Q: The target is a DUF458 domain-containing protein from Eubacteriales, possibly just one domain of it.

Target sequence: MSEGNTILFDENTVFRSLGKGELSFKDVFNEIINYIKDDKNSSYKISIGTDSQVSSKTFFVTCIHVHRVGKGAIGFLHKSQLARPIKNLREKIYMETCITLQLAYLFDEERISKIYRTLGKKGITFEFHIDIGKKGETKVLINEMVGMVKGLNFVPKIKPDSFCASCFADRYTKAI

Starting minibinder: DDDDDDDDDDEEIYREIIRYLMRIAREESRKIVSGDLSGGDIDKRFRAILAFLKAVYKLKEKLQ

Predicted starting complex, target first:
């Protein structure tokens, strides 16, 4: 049943990749490991984030982005929806953040440890992207959101250093 | 608890509390994501997630 009211992730959640079609999260994780193994002389930023578009419904795009610094990137996208429009900006940010948190929980200690064993901790940065900024009405949320993300093994990123999944999809063929 | 060495127990206690806080934060985020909560209920549950994950950070600092 397609309930637009729930977005629950587990290791079988399906993401769309560029070039490899649909992959479960379990397979996405293996692709990330293989990507790092292909070039152990690089540094990597592994970023997660969710963006939304509101019309008669609310549509979410959640992205996993793996940036091989100075060389290129791979990405994986998940689309979901809520059967109602989210009219309140704070509720929209909370929903986006909770969807990203579901993905952050999938990068558990075992999976993070395996990434570190593949390359070394110094070459890996995990980023949690939040669509808030120092300008505009979302700035009051910055301290709360940054403090929350520090409890995870992720570095918080806000505007302008955060990106939505649609931005990654458009830029993937041109990314460095 | 009965069989644990007291000198090593503080670290395992912190790790157990971290696992518990992460579990309840995950459960609260899943309730929000399910999508039928009012704005006030979403705010209250998100504030709980903030508190739990901030506590996780503080405990992780003690383990370093």
């Amino acid at each position: 049943m397609s309930e637009g009211n729930t977005i629950l992730f587990d290791e079988n959640t399906v993401f769309r990749s560029l070039g490899k079609g649909e992959l479960s999260f379990k397979d996405v994780f293996n692709e990330i490991i293989n990507y790092i193994k292909d070039d152990k002389n690089s540094s990597y930023k592994i970023s997660i984030g969710t963006d939304s578009q509101v019309s008669s419904k609310t549509f979410f795009v959640t992205c996993i982005h793996v940036h091989r610094v100075g060389k290129g990137a791979i990405g994986f996208l998940h689309k979901s929806q809520l059967a109602r429009p989210i009219k309140n900006l704070r509720e929209k940010i909370y929903m986006e953040t909770c969807i990203t948190l579901q993905l952050a929980y999938l990068f558990d200690e075992e999976r993070i440890s395996k990434i570190y064993r593949t390359l070394g901790k110094k070459g890996i940065t995990f980023e949690f992207h939040i669509d808030i900024g120092k300008k505009g009405e979302t700035k009051v949320l910055i301290n709360e959101m940054v403090g929350m993300v520090k409890g995870l093994n992720f570095v918080p990123k806000i505007k302008p250093d955060s990106f939505c999944a649609s931005c990654f999809a458009d830029r993937y063929t041109k990314a460095i | 608890d009965d069989d644990d060495d007291d000198d090593d127990d503080d670290e395992e206690i912190y790790r157990e509390i971290i696992r518990y806080l992460m579990r309840i934060a995950r459960e609260e985020s899943r309730k929000i994501v399910s999508g039928d909560l009012s704005g006030g209920d979403i705010d209250k549950r998100f504030r709980a997630i903030l508190a739990f994950l901030k506590a996780v950070y503080k405990l992780k600092e003690k383990l370093q």

How does the starting design sit?

A: Every structure and binding verdict here comes from computation, not experiment. The binder lays two helices against a largely helical surface. From its first helix, Met22, Arg26, Ser29, Ile32 and Val33 cover a patch around the target's Cys98 and Tyr105. From its second, Phe46, Leu50 and Leu53 line up along the target's Met148. This design is the first template, the best so far, on which replacements are made.

Q: What happens with aspartate 43 to phenylalanine and lysine 54 to leucine? Asp43 hydrogen-bonds to the target's Tyr94, while Lys54 grazes its Gly147.

A: The design is predicted to bind worse. Phe43 rests on the target's Glu91 and Tyr94, and Leu54 on Gly147. The added packing may not repay the lost hydrogen bond.

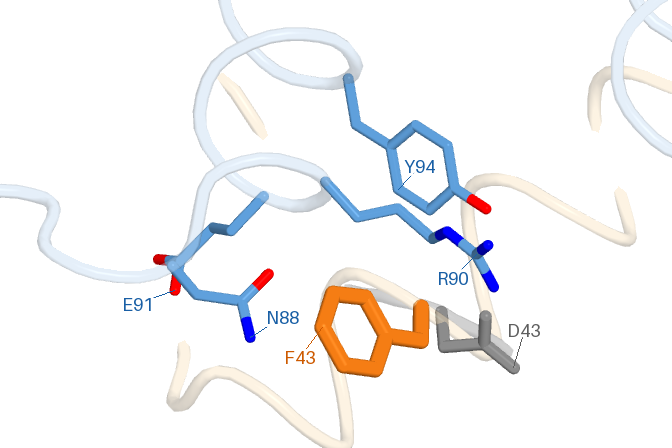
Aspartate 43 to phenylalanine, with the old side chain gray, the new one orange, and the target's Asn88, Arg90, Glu91 and Tyr94 blue. Dashes in these pictures mark polar contacts in a single prediction; some don't hold up in repeat predictions, and the text doesn't count them.

Q: And valine 33 to alanine with lysine 60 to serine? Val33 sits against the target's Ile7, Cys98 and Ile99; Lys60 hydrogen-bonds to its Asn153 and Gly151 backbone.

A: This is expected to be a much weaker binder. Ala33 only brushes that hydrophobic patch, and Ser60 keeps no stable contact. Both are probably too short to reach their partners.

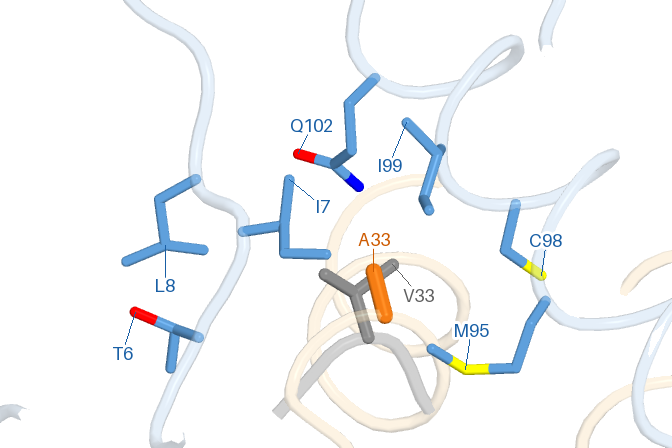
Valine 33 to alanine, near the target's Ile7, Cys98 and Ile99.

Q: Binder Arg30 leans on the target's Leu8, and Leu53 on its Met148 and Leu152. What about arginine 30 to phenylalanine plus leucine 53 to isoleucine?

A: By the score, that is far inferior. Both keep their partners, and Ile53 adds the target's Gly151. Binder Ile32 and Val56 lose some packing, but the contacts hardly explain so large a drop.

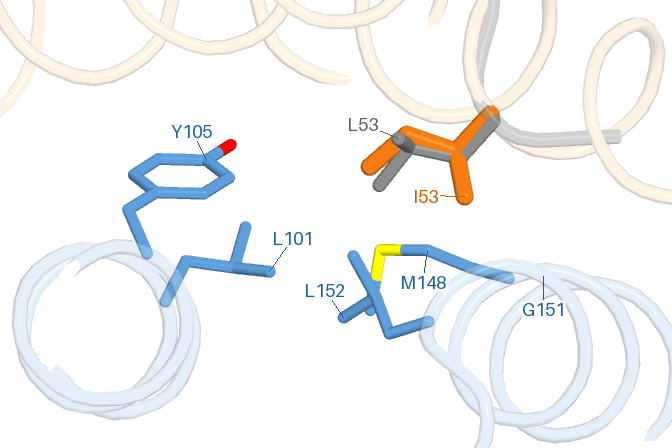
Leucine 53 to isoleucine, beside the target's Met148, Gly151 and Leu152.

Q: Take phenylalanine 46 to methionine and valine 56 to isoleucine. Phe46 nestles among the target's Tyr94, Thr97, Cys98, Met145 and Met148, and Val56 meets its Gly151.

A: Predicted binding is about the same, so the template stays. Met46 gives up Thr97 and Cys98 but holds the rest, and Ile56 remains on Gly151. A long, flexible hydrophobic side chain apparently can stand in for the ring.

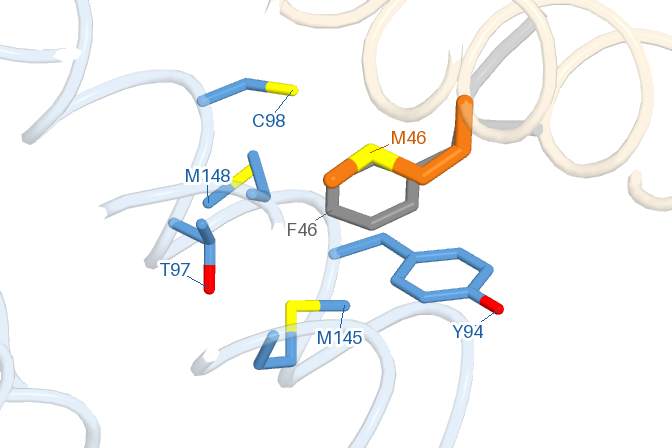
Phenylalanine 46 to methionine, among the target's Tyr94, Cys98, Met145 and Met148.

Q: How about valine 33 to histidine with serine 34 to methionine? Val33 occupies the target's Ile7, Cys98 and Ile99 patch, while Ser34 skims its Asn5 and Thr6.

A: The pair is predicted to weaken binding greatly, and no reliable bound arrangement emerges. A larger, polar ring may not fit valine's hydrophobic site, though Met34 could also contribute.

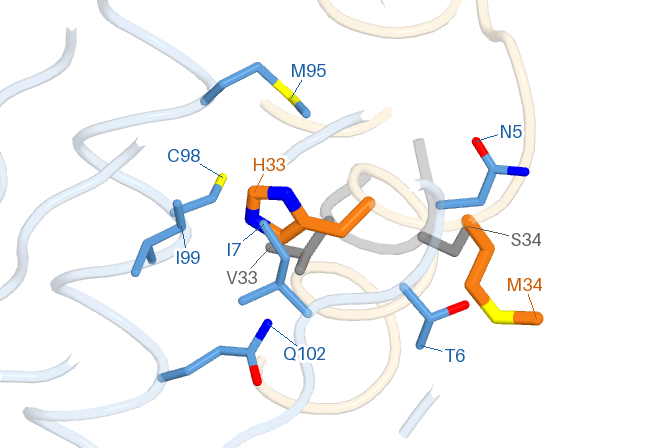
Valine 33 to histidine and serine 34 to methionine, near the target's Asn5, Thr6, Ile7 and Cys98.

Q: Binder Ile42 touches the target's Glu91 and Tyr94, and Tyr57 its Lys150. What comes of isoleucine 42 to methionine and tyrosine 57 to phenylalanine?

A: The design is predicted to bind better and becomes the template. Met42 also reaches the target's Met95, which binder Ile32 lets go, while Phe57 stays on Lys150. Methionine's extra reach may help, but neither replacement is tested alone.

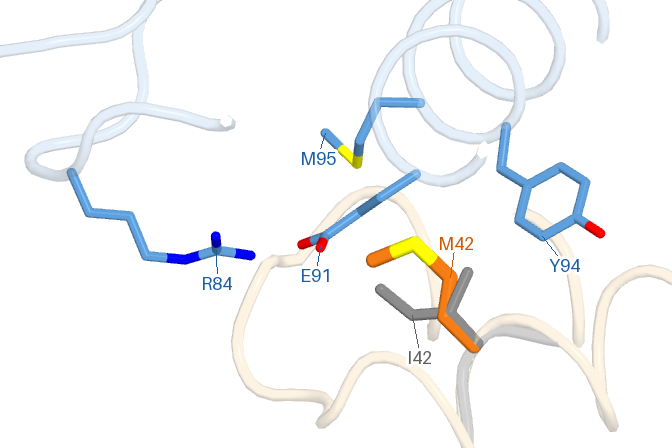
Isoleucine 42 to methionine, by the target's Glu91, Tyr94 and Met95.

Q: What of leucine 53 to methionine and lysine 60 to histidine? Leu53 lies on the target's Met148 and Leu152, and Lys60 bonds to its Gly151 backbone.

A: This one is inferior by the score. Met53 keeps leucine's partners and adds Gly151, whereas His60 loses the hydrogen bond. That loss or a poorer fit at 53 could be responsible.

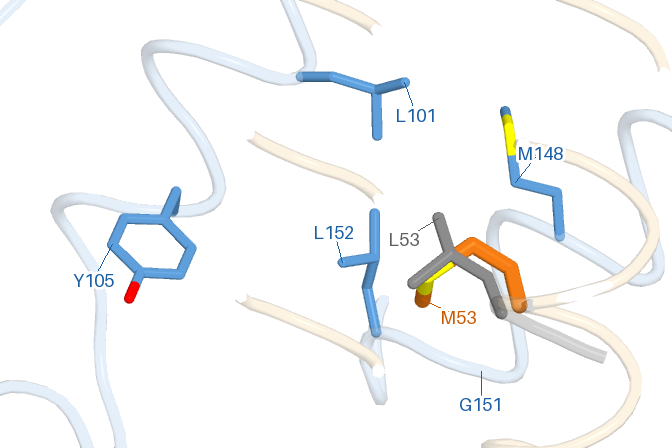
Leucine 53 to methionine, against the target's Met148, Gly151 and Leu152.

Q: Consider glycine 35 to isoleucine with phenylalanine 46 to isoleucine. Gly35, in the binder's loop, lightly touches the target's Leu82 and Arg84; Phe46 contacts its Tyr94, Thr97, Cys98 and Met145.

A: A far weaker binder is expected, with no trustworthy placement on the target. The turn may need glycine's backbone freedom, or short, branched isoleucine may fail to fill a site that accepts methionine.

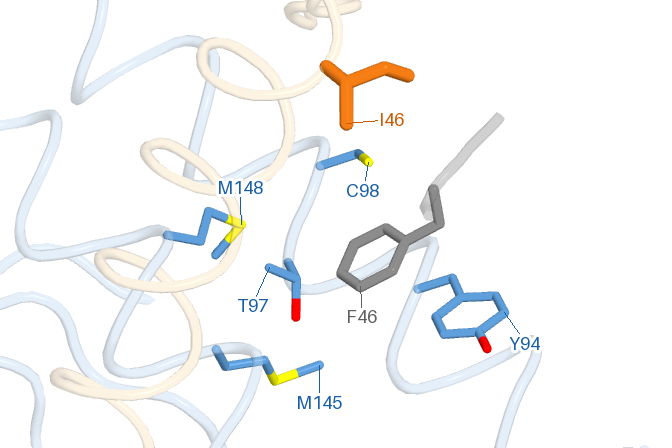
Phenylalanine 46 to isoleucine, overlaid on the template's pose near the target's Tyr94, Cys98 and Met145.

Q: Binder Gly39 scarcely meets the target's Glu91, and Lys54 scarcely meets its Gly147. How do glycine 39 to isoleucine and lysine 54 to threonine fare?

A: Together they are predicted to strengthen binding, and both enter the template. Ile39 packs against the target's Asn88, Arg90, Glu91 and Tyr94. Thr54 settles on Gly147 and hydrogen-bonds to the Met148 backbone, while binder Arg47 gains a salt bridge to Glu144. Filling empty space and adding polar bonds plausibly both help.

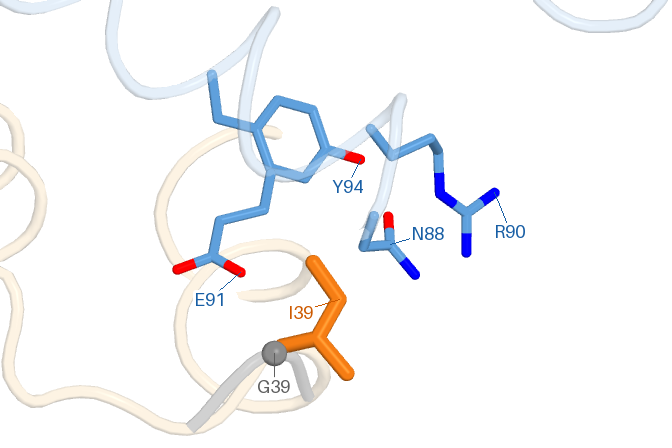
Glycine 39 to isoleucine, facing the target's Asn88, Arg90, Glu91 and Tyr94.

Q: And arginine 47 to leucine with phenylalanine 57 to tyrosine? Arg47 pairs with the target's Glu144 but lies near its like-charged Arg90; Phe57 rests on its Lys150.

A: The score is essentially level, leaving the template unchanged. Leu47 has no lasting contact, and Tyr57 keeps Lys150. Losing an attraction and a repulsion together may roughly cancel.

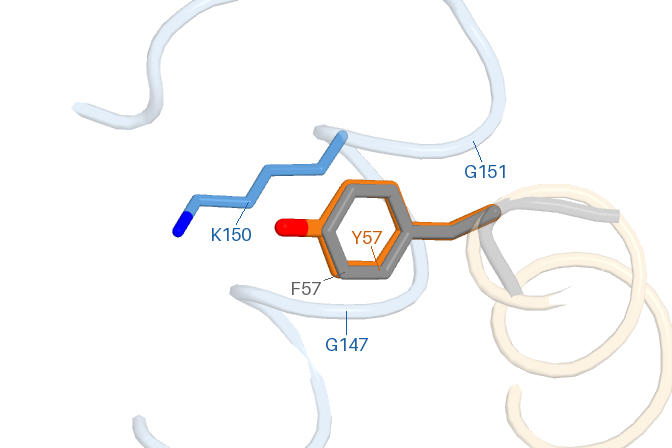
Phenylalanine 57 to tyrosine, beside the target's Gly147, Lys150 and Gly151.

Q: What about arginine 30 to glutamate and lysine 60 to arginine? Arg30 contacts the target's Leu8. Lys60 now forms a salt bridge with its Glu109, besides bonding to Gly151 and Asn153.

A: Binding is predicted to change little, and neither is kept. Glu30 still lies on Leu8, suggesting that charge matters little there. Arg60 retains the Gly151 bond and packs against Asn153, without the salt bridge.

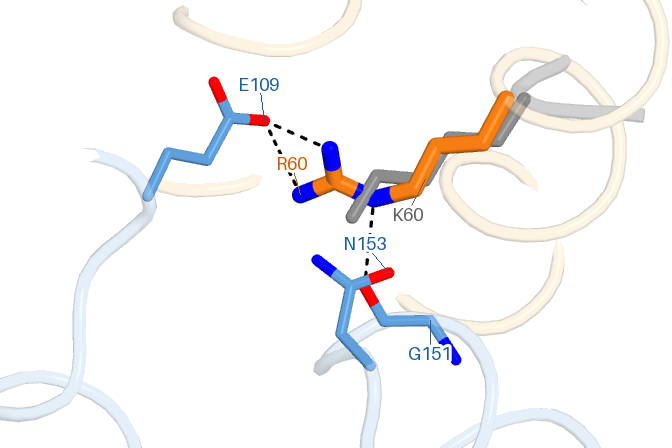
Lysine 60 to arginine, near the target's Glu109, Gly151 and Asn153.

Q: Binder Ile32 sits on the target's Tyr94 and Cys98, and Phe57 on its Lys150. What follows from isoleucine 32 to asparagine and phenylalanine 57 to tryptophan?

A: The design is predicted to bind far worse, and its position on the target is uncertain. Asparagine may put a polar group where hydrophobic packing is needed, or tryptophan may be too bulky.

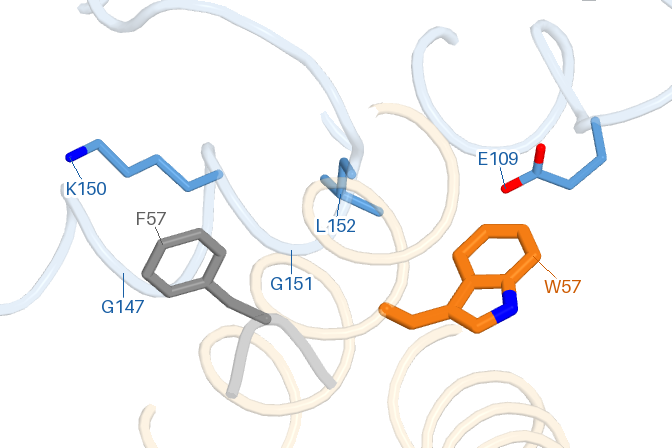
Phenylalanine 57 to tryptophan, overlaid on the template's pose near the target's Lys150 and Gly151.

Q: Suppose isoleucine 39 to leucine accompanies phenylalanine 57 to tyrosine. Ile39 touches the target's Asn88, Arg90, Glu91 and Tyr94, and Phe57 its Lys150.

A: It is expected to bind about as well, so the template stands. Leu39 drops only Arg90, and Tyr57 again holds Lys150. Both sites seem to accept close chemical relatives.

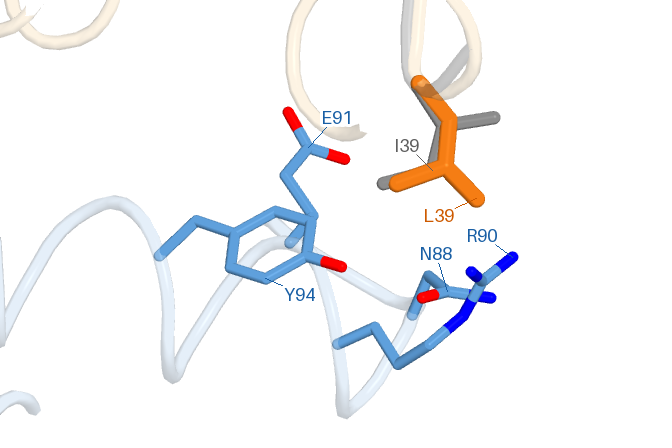
Isoleucine 39 to leucine, by the target's Asn88, Arg90, Glu91 and Tyr94.

Q: How do serine 29 to isoleucine and leucine 50 to isoleucine do? Ser29 touches and hydrogen-bonds to the target's Tyr105; Leu50 covers its Glu144, Met145 and Met148.

A: The result is superior by the score and takes over as template. Ile29 spans the target's Cys98, Leu101 and Tyr105, and that tyrosine now bonds to the backbone of binder Met22 and Arg26. Ile50 loses Met145. Better hydrophobic filling at 29 is a likely reason, though the replacements are not separated.

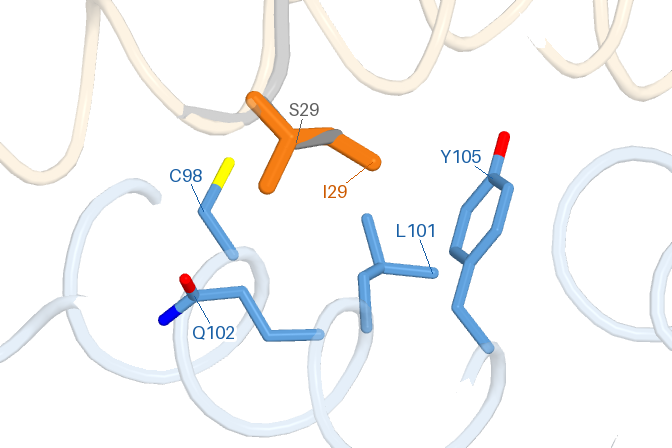
Serine 29 to isoleucine, against the target's Cys98, Leu101 and Tyr105.

Q: Binder Met42 contacts the target's Glu91, Tyr94 and Met95, and Leu53 its Met148 and Leu152. What about methionine 42 to isoleucine with leucine 53 to tryptophan?

A: That is expected to be a weaker binder. Ile42 loses Met95. Trp53 adds the target's Gly151 and a hydrogen bond to Tyr105, but binder Phe46 slips off Met148. The big ring may disturb neighbouring packing, and the shorter reach at 42 may also cost.

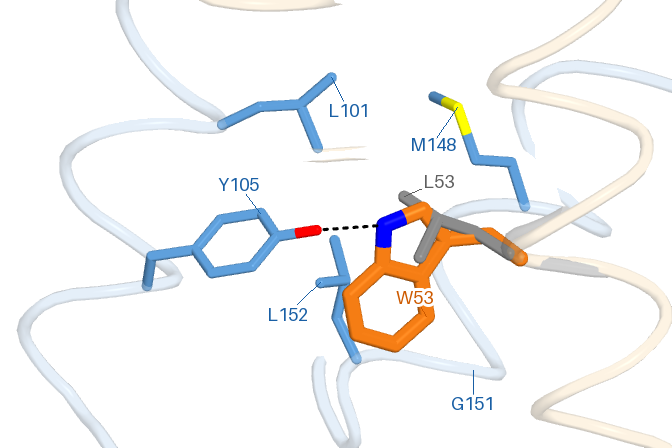
Leucine 53 to tryptophan, among the target's Tyr105, Met148, Gly151 and Leu152.

Q: And arginine 47 to asparagine with lysine 60 to leucine? Arg47 pairs with the target's Glu144, and Lys60 with its Glu109, Gly151 and Asn153.

A: The score hardly moves, and the template is retained. Asn47 makes no persistent contact, and Leu60 merely grazes Gly151 and Asn153. These polar bonds seem dispensable, so the earlier losses involving position 60 may owe more to the accompanying replacements.

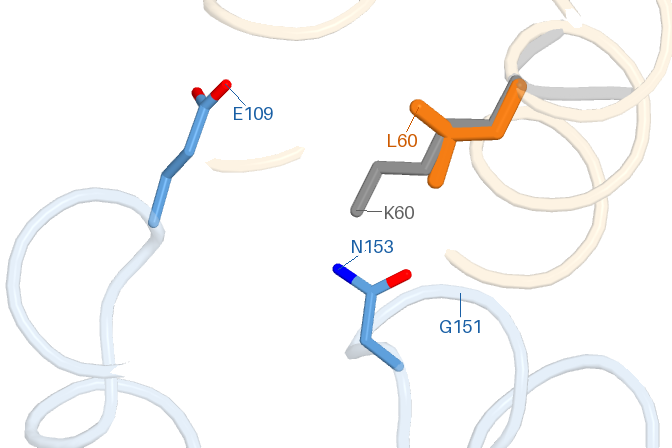
Lysine 60 to leucine, near the target's Glu109, Gly151 and Asn153.

Q: What about valine 33 to alanine with leucine 53 to alanine? Val33 meets the target's Ile7, Cys98, Ile99 and Gln102; Leu53 meets its Met148 and Leu152.

A: The combination is predicted to weaken binding. Ala33 only skims its surroundings, Ala53 keeps just Met148, and binder Thr54 loses its packing and hydrogen bond. Methyl groups probably leave both sites underfilled.

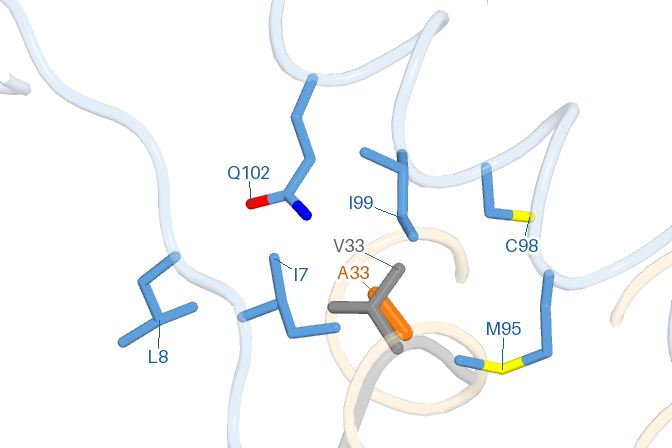
Valine 33 to alanine, beside the target's Ile7, Cys98, Ile99 and Gln102.

Q: Which design is best overall?

A: The template carrying Ile29, Ile39, Met42, Ile50, Thr54 and Phe57. It has a confidently modelled interface and is predicted to bind far better than the start.

Final sequence: DDDDDDDDDDEEIYREIIRYLMRIAREEIRKIVSGDLSIGDMDKRFRAIIAFLTAVFKLKEKLQ

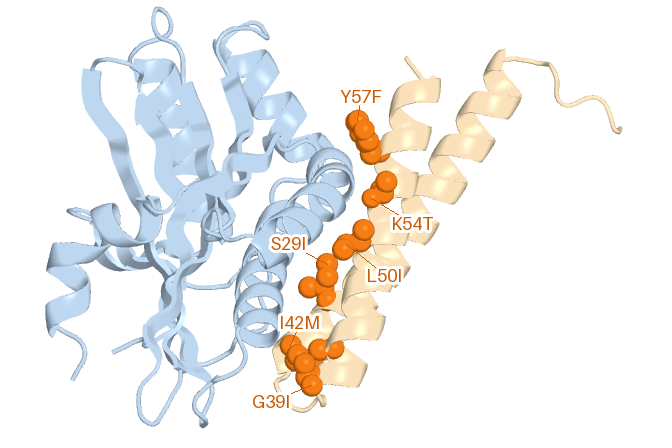
The final complex, with the target pale blue, the binder pale orange and side chains that differ from the start as orange spheres.

Q: What does this target want from a binder?

A: The predictions favor well-fitted hydrophobic side chains, though paired replacements leave individual credit uncertain. On the binder's first helix, that means Ile29, Ile32 and Val33 around the target's Cys98. On the second, it means isoleucine or leucine at 39 and methionine at 42 by the target's Tyr94, then phenylalanine or methionine at 46, Ile50 and Leu53 along its Met148. Threonine at 54 supplies a hydrogen bond to the target's backbone, and phenylalanine or tyrosine at 57 suits its Lys150. The salt bridges from binder positions 47 and 60 appear optional.

The predictions disfavor designs that shrink or enlarge Val33, replace Leu53, make position 32 polar, put isoleucine at 35 or 46, or place phenylalanine at 30 or 43 or tryptophan at 57. Matching each site's shape appears to matter more than simply adding bulk.